# Mutating a helical minibinder against UPF0305 protein DK846_10100

The target was UPF0305 protein DK846_10100 from Methanospirillum, and the sequence used may represent one domain of it. Its binding site combined several helices with the loops around them, offering hydrophobic, polar and charged side chains to an 88-residue, three-helix minibinder.

Target sequence: MTDRSLLSRIRQEIENLTPYIATCKEAVDTNSGKPPSVISQLSRYNYQTMLEILNQETDSDVSVEKGRENAMREALHSYLMQYAPGEKDLAGYITAISLYLTFYAKRPLHPPDLVTDDFRIEKRDDEYYCTGKNRYLHDEPSLCRFCVCKPYIPE

Starting binder: LIKSLEDFGLTIEKKAKEKNMGKIEPHIFYSVLNAYYPKGYKVLKEASKTKDKKKKEEYGKQAEELVEEFFERMEKGERERERERERQ

All structures and effects on binding described here were predicted by computation, and none was measured. Every mutation was in the binder, and each variant was built on and compared with the current lead, initially the starting design.

## Lys3Leu, Gly9Ala and Asn34Glu

Asn34, in helix 2, rested against the target's Ile94. Gly9, in helix 1, grazed target Ser37 and Ile39, while Lys3, near the N terminus, had no lasting partner.

The modelled interface improved, and this variant became the current lead. Glu34 hydrogen-bonded to target Ser43 and lay against Leu90, Tyr93 and Ile94, whereas Leu3 and Ala9 added no contacts. Glutamate's longer reach plausibly suited this partly polar, partly hydrophobic patch, although its effect was not isolated.

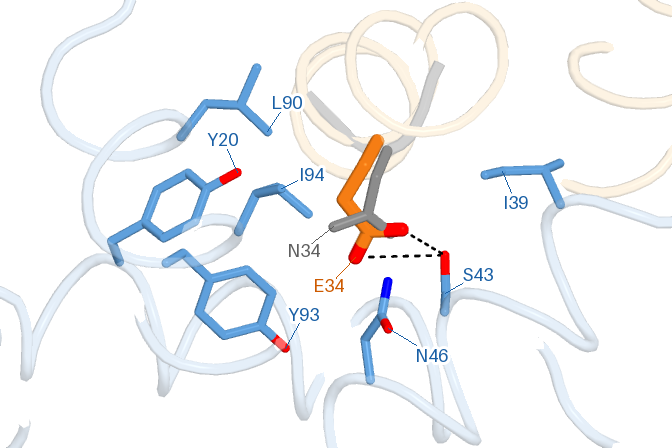
Asn34Glu near target Ser43, Leu90, Tyr93 and Ile94, with the old side chain gray, the new one orange and target residues blue. These views use one predicted model apiece and draw its polar contacts as dashes; the discussion ignores those that don't recur across predictions.

## Glu25Arg, Leu33Ile, Lys45Pro and Arg81His

Glu25, just before helix 2, touched the target's Tyr136 and Ser142, and Leu33 touched its Ile39. Lys45 and Arg81 formed salt bridges with target Glu26 and Asp139, respectively.

This was a far poorer predicted binder and was discarded. Ile33 kept its contact and Arg25 paired with target Asp139, but both original salt bridges disappeared. Proline, which lacks a backbone NH, may also have strained helix 2.

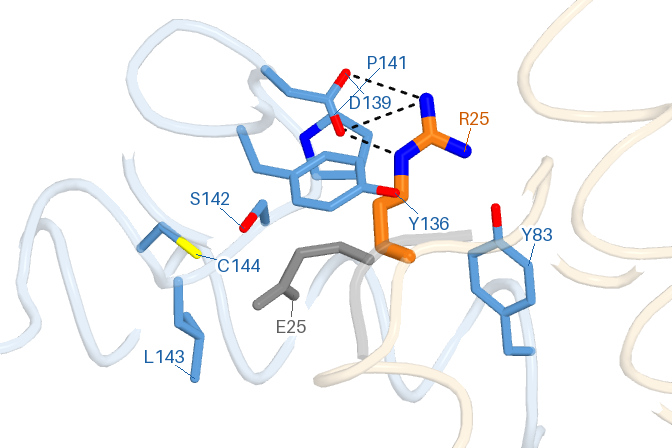
Glu25Arg near target Tyr136, Asp139, Pro141 and Ser142.

## His27Ser, Ile28Leu and Met74Tyr

Early in helix 2, His27 sat against the target's Leu109, His110 and Leu143, and Ile28 against its Tyr79 and Tyr83. Met74, in helix 3, shared that Tyr83.

The variant was inferior by the score, so the current lead stood. Leu28 and Tyr74 retained their tyrosine contacts, but Ser27 reached only target Leu143. Despite a new backbone hydrogen bond there, serine probably left the pocket underfilled.

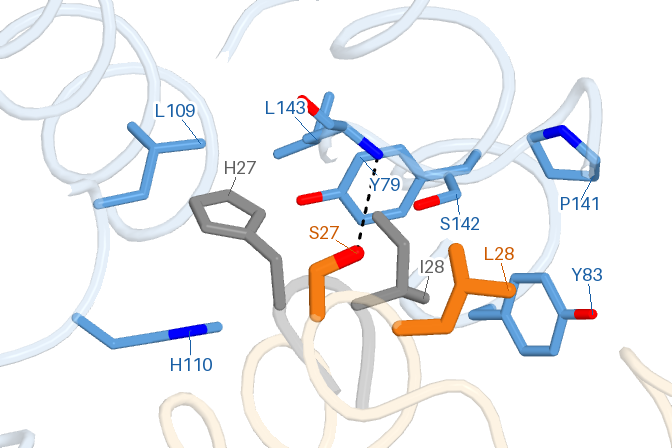
His27Ser and Ile28Leu among target Tyr79, Tyr83, Leu109, His110 and Leu143.

## Glu6Asp and Leu10Phe

In helix 1, Glu6 lay along the target's Pro36 and hydrogen-bonded to both the backbone and side chain of its Ser37. Leu10 also touched that serine.

Predicted binding was essentially unchanged, and neither mutation was kept. Phe10 preserved its contact, while the shorter Asp6 lost the hydrogen bonds. Those bonds were apparently dispensable, unless changes elsewhere compensated.

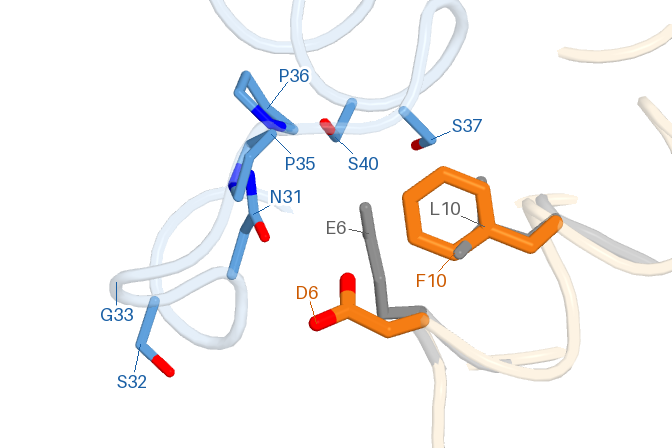
Glu6Asp and Leu10Phe beside target Asn31, Ser32, Pro36 and Ser37.

## Ser4Asp and Gly22Asp

Both mutations put an acid into a binder loop. Ser4 had no persistent contact, and Gly22 only brushed the target's Arg135 and Tyr136.

The pair was predicted to boost binding and entered the current lead. Asp4 formed a salt bridge with target Lys34, while Asp22 merely skirted Asp118 and Tyr136. The new charge pair was the most visible explanation.

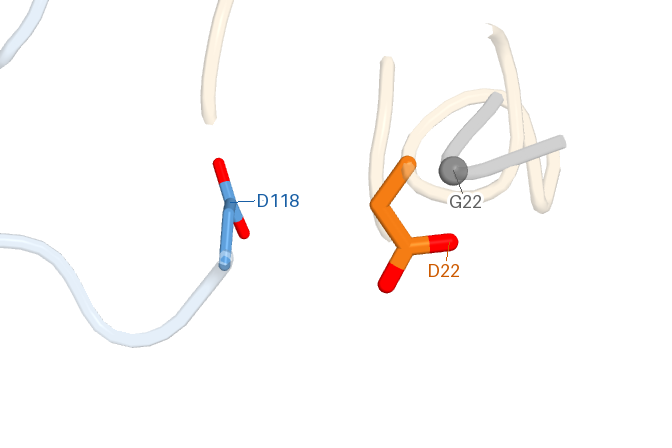
Gly22Asp near target Asp118.

## Glu34Ala, Lys42Arg, Met74Ile and Glu78His

Glu34 spanned the target's Ser43, Leu90, Tyr93 and Ile94, and Lys42 met its Thr23. From helix 3, Met74 and Glu78 both touched target Tyr83, the latter with a hydrogen bond.

The modelled interface deteriorated sharply, and the set was dropped. All four replacements made only glancing contacts. Alanine was probably too short to span the patch, but the loosening around target Tyr83 could have mattered as much.

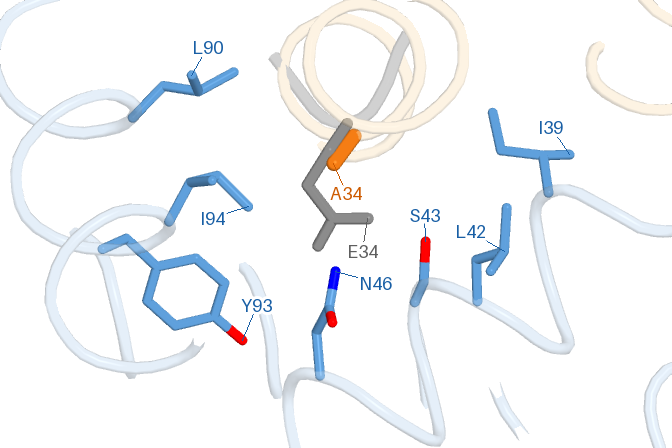
Glu34Ala facing target Ser43, Leu90, Tyr93 and Ile94.

## Glu6Ser and Glu13Asn

These helix 1 glutamates held the same stretch of the target. Glu6 hydrogen-bonded to its Ser37, and Glu13 to the backbone of its Val38 and Ile39.

The variant was far inferior by the score and was rejected. The binder could not be placed reliably, so no new contacts could be read. Since Glu6Asp had been tolerated, suspicion fell on position 13, or on weakening both attachments together.

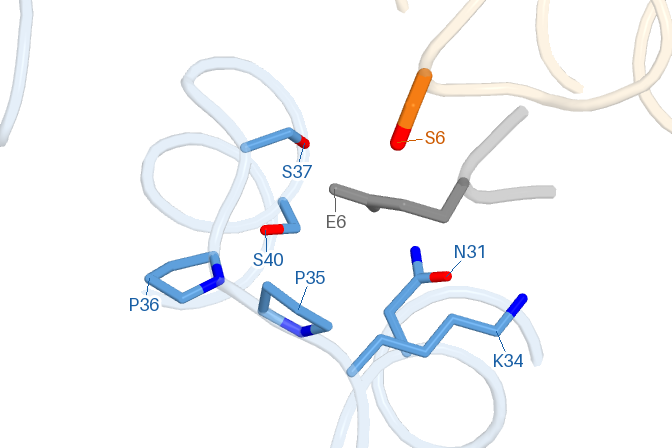
Glu6Ser near target Pro36, Ser37 and Ser40.

## Glu13Lys, Lys23Met, Tyr36His and Arg81Met

Glu13 bonded to the target backbone at Val38 and Ile39, and the backbone of Lys23 bonded to target Tyr136. Tyr36 grazed the target's Glu87, while Arg81 lay against its Tyr83 and Pro141 and paired with Asp139.

These mutations were predicted to diminish binding greatly, and none was retained. Lys13 found target Asp118, but lysine cannot accept hydrogen bonds from backbone amides as glutamate can. Met23 lost its hydrogen bond and Met81 its salt bridge, so one new charge pair evidently did not cover the losses.

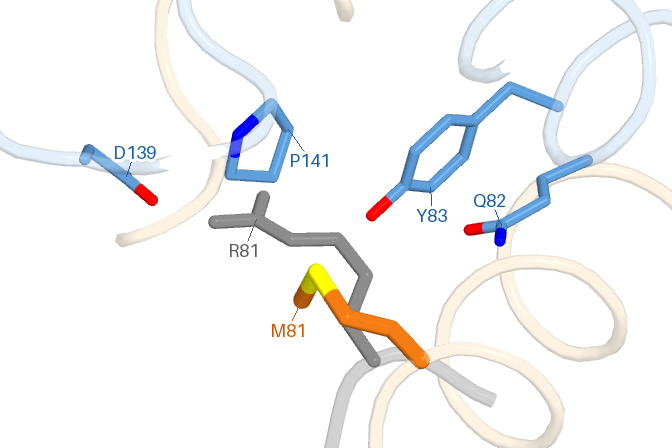
Arg81Met near target Gln82, Tyr83, Asp139 and Pro141.

## Leu33Ala, Ala35His, Pro38Ile and Gly40Ala

All four lay in helix 2. Leu33, Ala35 and Pro38 touched the target's Ile39, Leu90 and Tyr20, respectively, and Gly40 had no stable partner.

The result was a better predicted binder and became the current lead. His35 stayed against target Leu90 and added hydrogen bonds to Tyr20 and Glu87, while Ile38 settled against Thr23 and Cys24. Ala33 still reached target Ile39, now joined by the binder's Ala9 and Ile12, and Glu34 lost its bond to target Ser43. Replacing proline and glycine may also have steadied the helix, though no mutation could be credited alone.

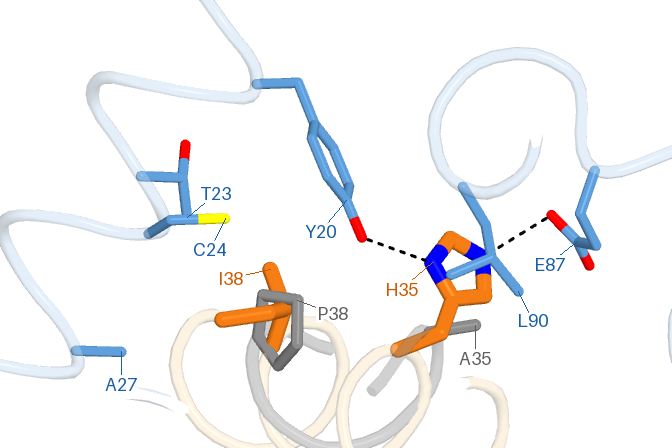
Ala35His and Pro38Ile beside target Tyr20, Thr23, Cys24, Glu87 and Leu90.

## Leu1Gly and Tyr41Phe

Leu1 made no regular contact. Tyr41, in helix 2, covered the target's Thr23, Glu26 and Ala27 and hydrogen-bonded to that glutamate.

The variant was level by the score, leaving the current lead in place. Phe41 covered the same residues plus target Thr30, suggesting that the ring mattered more than the hydroxyl.

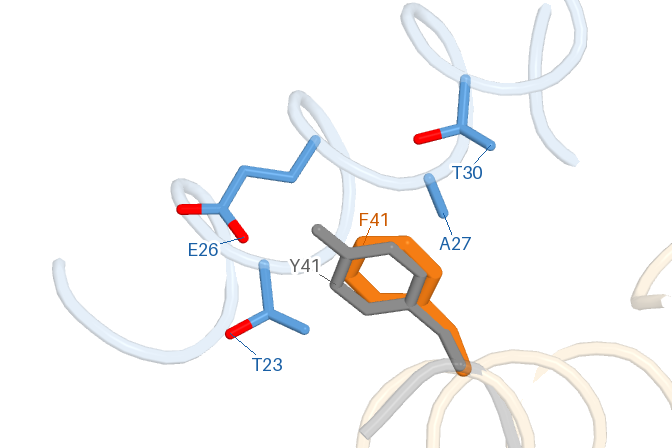
Tyr41Phe against target Thr23, Glu26, Ala27 and Thr30.

## Leu3Lys, Asp22Gly and Arg73Leu

Leu3 had no consistent partner, whereas Asp22 by now paired with the target's Arg135. Arg73, in helix 3, formed a salt bridge with target Glu87 and bonded to the backbone of Pro85.

The modelled interface was neither better nor worse, and the mutations were not adopted. Both salt bridges vanished, although Gly22 kept the backbone bond to target Tyr136. Exposed charge pairs often contribute little because water competes for them, which may have applied here.

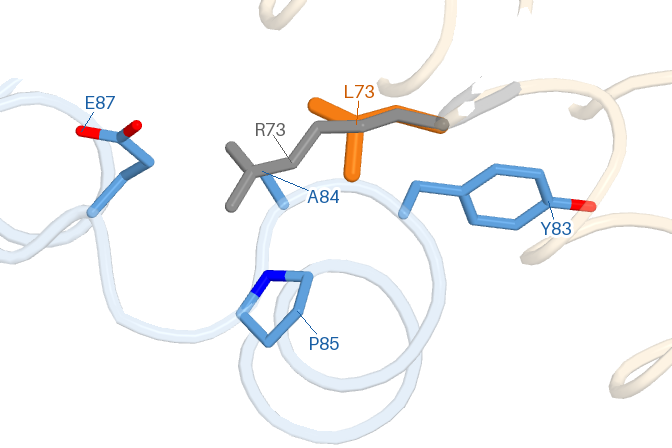
Arg73Leu near target Tyr83, Pro85 and Glu87.

## Glu13Val, Val32Phe, Ala33Ser and Glu78Met

Glu13 and Glu78 hydrogen-bonded to the target's Val38–Ile39 backbone and Tyr83, respectively. In helix 2, Val32 touched target Ala84 and Ala33 touched Ile39.

Predicted binding diminished, and the current lead was retained. Phe32 gained target Leu90 and Ser33 kept Ile39, but Val13 and Met78 could not reproduce the glutamates' hydrogen bonds. That loss probably outweighed the extra hydrophobic contact.

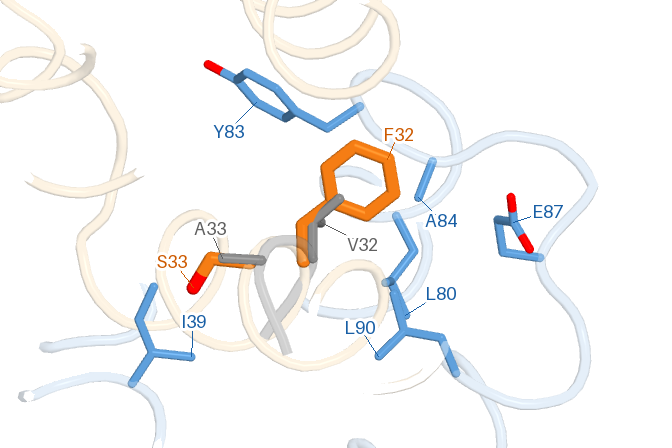
Val32Phe and Ala33Ser near target Ile39, Ala84 and Leu90.

## Glu13Asp, His27Tyr, Ile28Ser and Tyr41Ser

Glu13 gripped the target's Val38–Ile39 backbone, and His27 bonded to its Ser98 beside Leu109 and Leu143. Ile28 touched target Tyr79, Tyr83 and Leu143, while Tyr41 covered Thr23, Glu26 and Ala27.

This poorer predicted binder was set aside. Tyr27 kept the hydrogen bond and added target Ile94 and His110, but both serines covered less surface. Asp13 lost the backbone bonds despite retaining the charge, suggesting that reach mattered there.

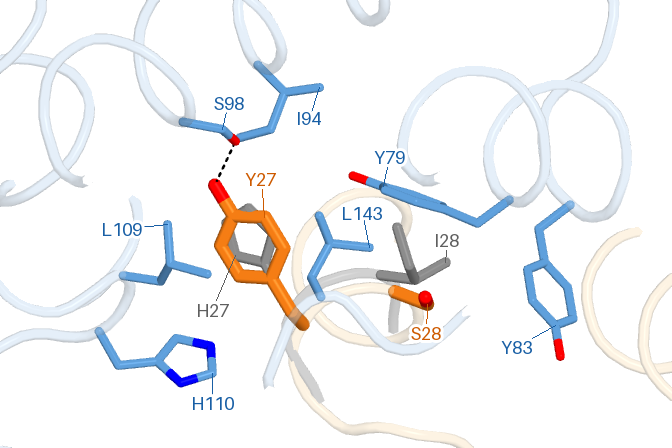
His27Tyr and Ile28Ser among target Tyr79, Tyr83, Ser98, Leu109 and Leu143.

## Leu10Asn and Asp22Gly

Leu10 leaned on the target's Ser37. Asp22 paired with target Arg135 and bonded through its backbone to Tyr136.

Predicted binding held steady, and the current lead stayed. Asn10 only skimmed the serine, and Gly22 again preserved the backbone bond. Neither original side chain seemed essential, which indirectly pointed to Asp4 as the source of the earlier gain from the two aspartates.

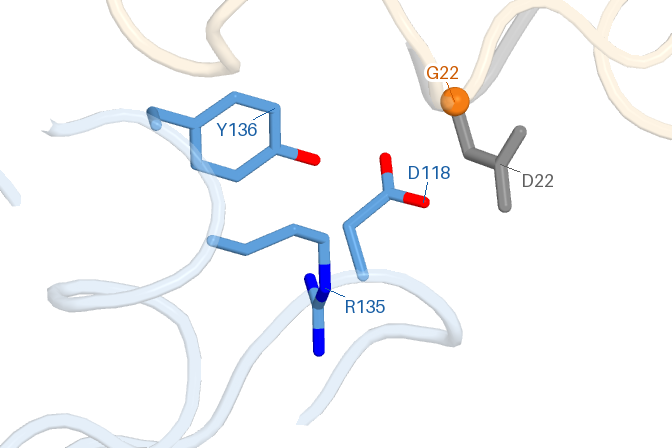
Asp22Gly near target Asp118, Arg135 and Tyr136.

## Glu6Tyr, Tyr37Glu and Lys45Pro

Glu6 hydrogen-bonded to the target's Ser37 and Ser40. In helix 2, Tyr37 lay across target Ile39, Ser40 and Ser43, and Lys45 paired with Glu26.

The modelled interface deteriorated, so the variant was abandoned. Tyr6 bonded to the backbone of target Pro35 and Glu37 to Asn31, but the aromatic contacts at position 37 were gone. Pro45 again removed a salt bridge and may have distorted the helix.

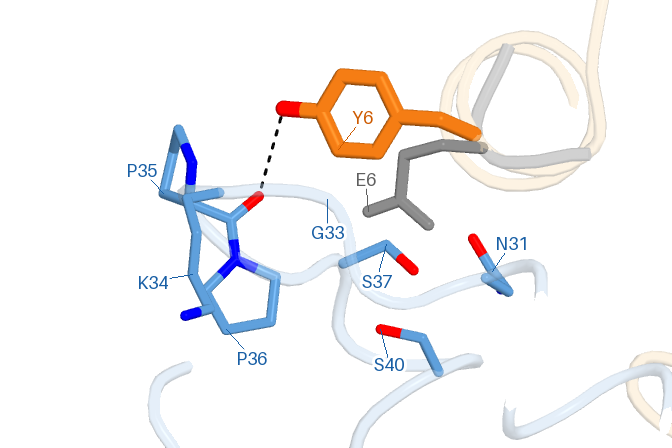
Glu6Tyr near target Pro35, Pro36, Ser37 and Ser40.

## Ala9Arg, Ile28Leu, Ile38Phe and Arg85Met

Ala9 touched the target's Ile39, Ile28 its Tyr79, Tyr83 and Leu143, and Ile38 its Thr23 and Cys24. Arg85, late in helix 3, paired with target Asp139.

The variant was a much poorer predicted binder and was not kept. Arg9 bonded to target Ser37 while the binder's Glu6 lost its bonds there, perhaps through crowding. Phe38 touched target Tyr20, Cys24 and Ala27, Leu28 lost Leu143, and Met85 gave up the salt bridge. The damage could not be assigned to one position.

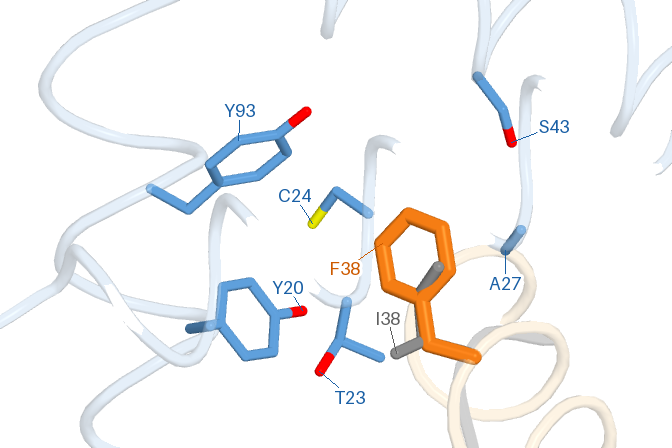
Ile38Phe among target Tyr20, Thr23, Cys24 and Ala27.

## The final design

The best design carried Lys3Leu, Ser4Asp, Gly9Ala, Gly22Asp, Leu33Ala, Asn34Glu, Ala35His, Pro38Ile and Gly40Ala. It was far superior to the start by the score, and its interface was predicted with confidence.

Final binder: LILDLEDFALTIEKKAKEKNMDKIEPHIFYSVAEHYYIKAYKVLKEASKTKDKKKKEEYGKQAEELVEEFFERMEKGERERERERERQ

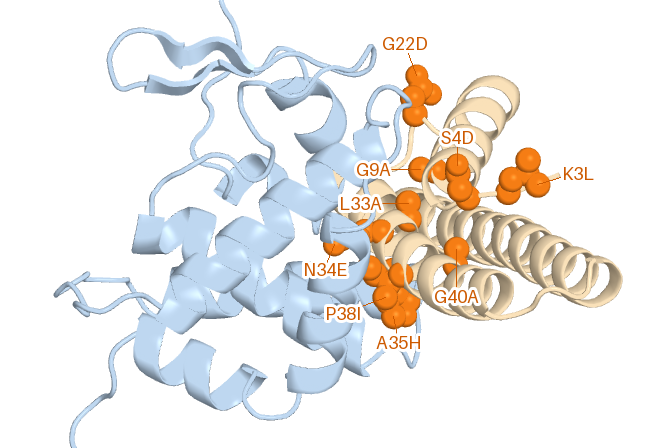
The final complex, with the target pale blue, the binder pale orange and side chains that differ from the start as orange spheres.

## What the predictions favored

Because mutations came in groups, these preferences were inferences. Binder helix 2 carried the core of the interface. The predictions favored a ring at position 27 beside target Leu109 and Leu143, isoleucine at 28 against target Tyr79 and Tyr83, and aromatics at 37 and 41. They also favored Glu34, which ended up bonded to target Asn46, His35 between target Tyr20 and Glu87, and Ile38 against target Thr23 and Cys24.

In helix 1, the preference was for a small residue at 9 and a full-length glutamate at 13 to reach the target's Val38–Ile39 backbone; every variant replacing Glu13 fared worse. Around the edges, the predictions favored binder Asp4, Lys45 and Glu78 opposite target Lys34, Glu26 and Tyr83, and arginines at 81 and 85 near target Asp139. Binder positions 1, 3, 10, 22 and 73 appeared tolerant.

The predictions argued against proline at 45, against shrinking the side chains at 27, 28, 34, 37 or 41, and against giving up established hydrogen bonds at 13 or 78 for a new contact elsewhere.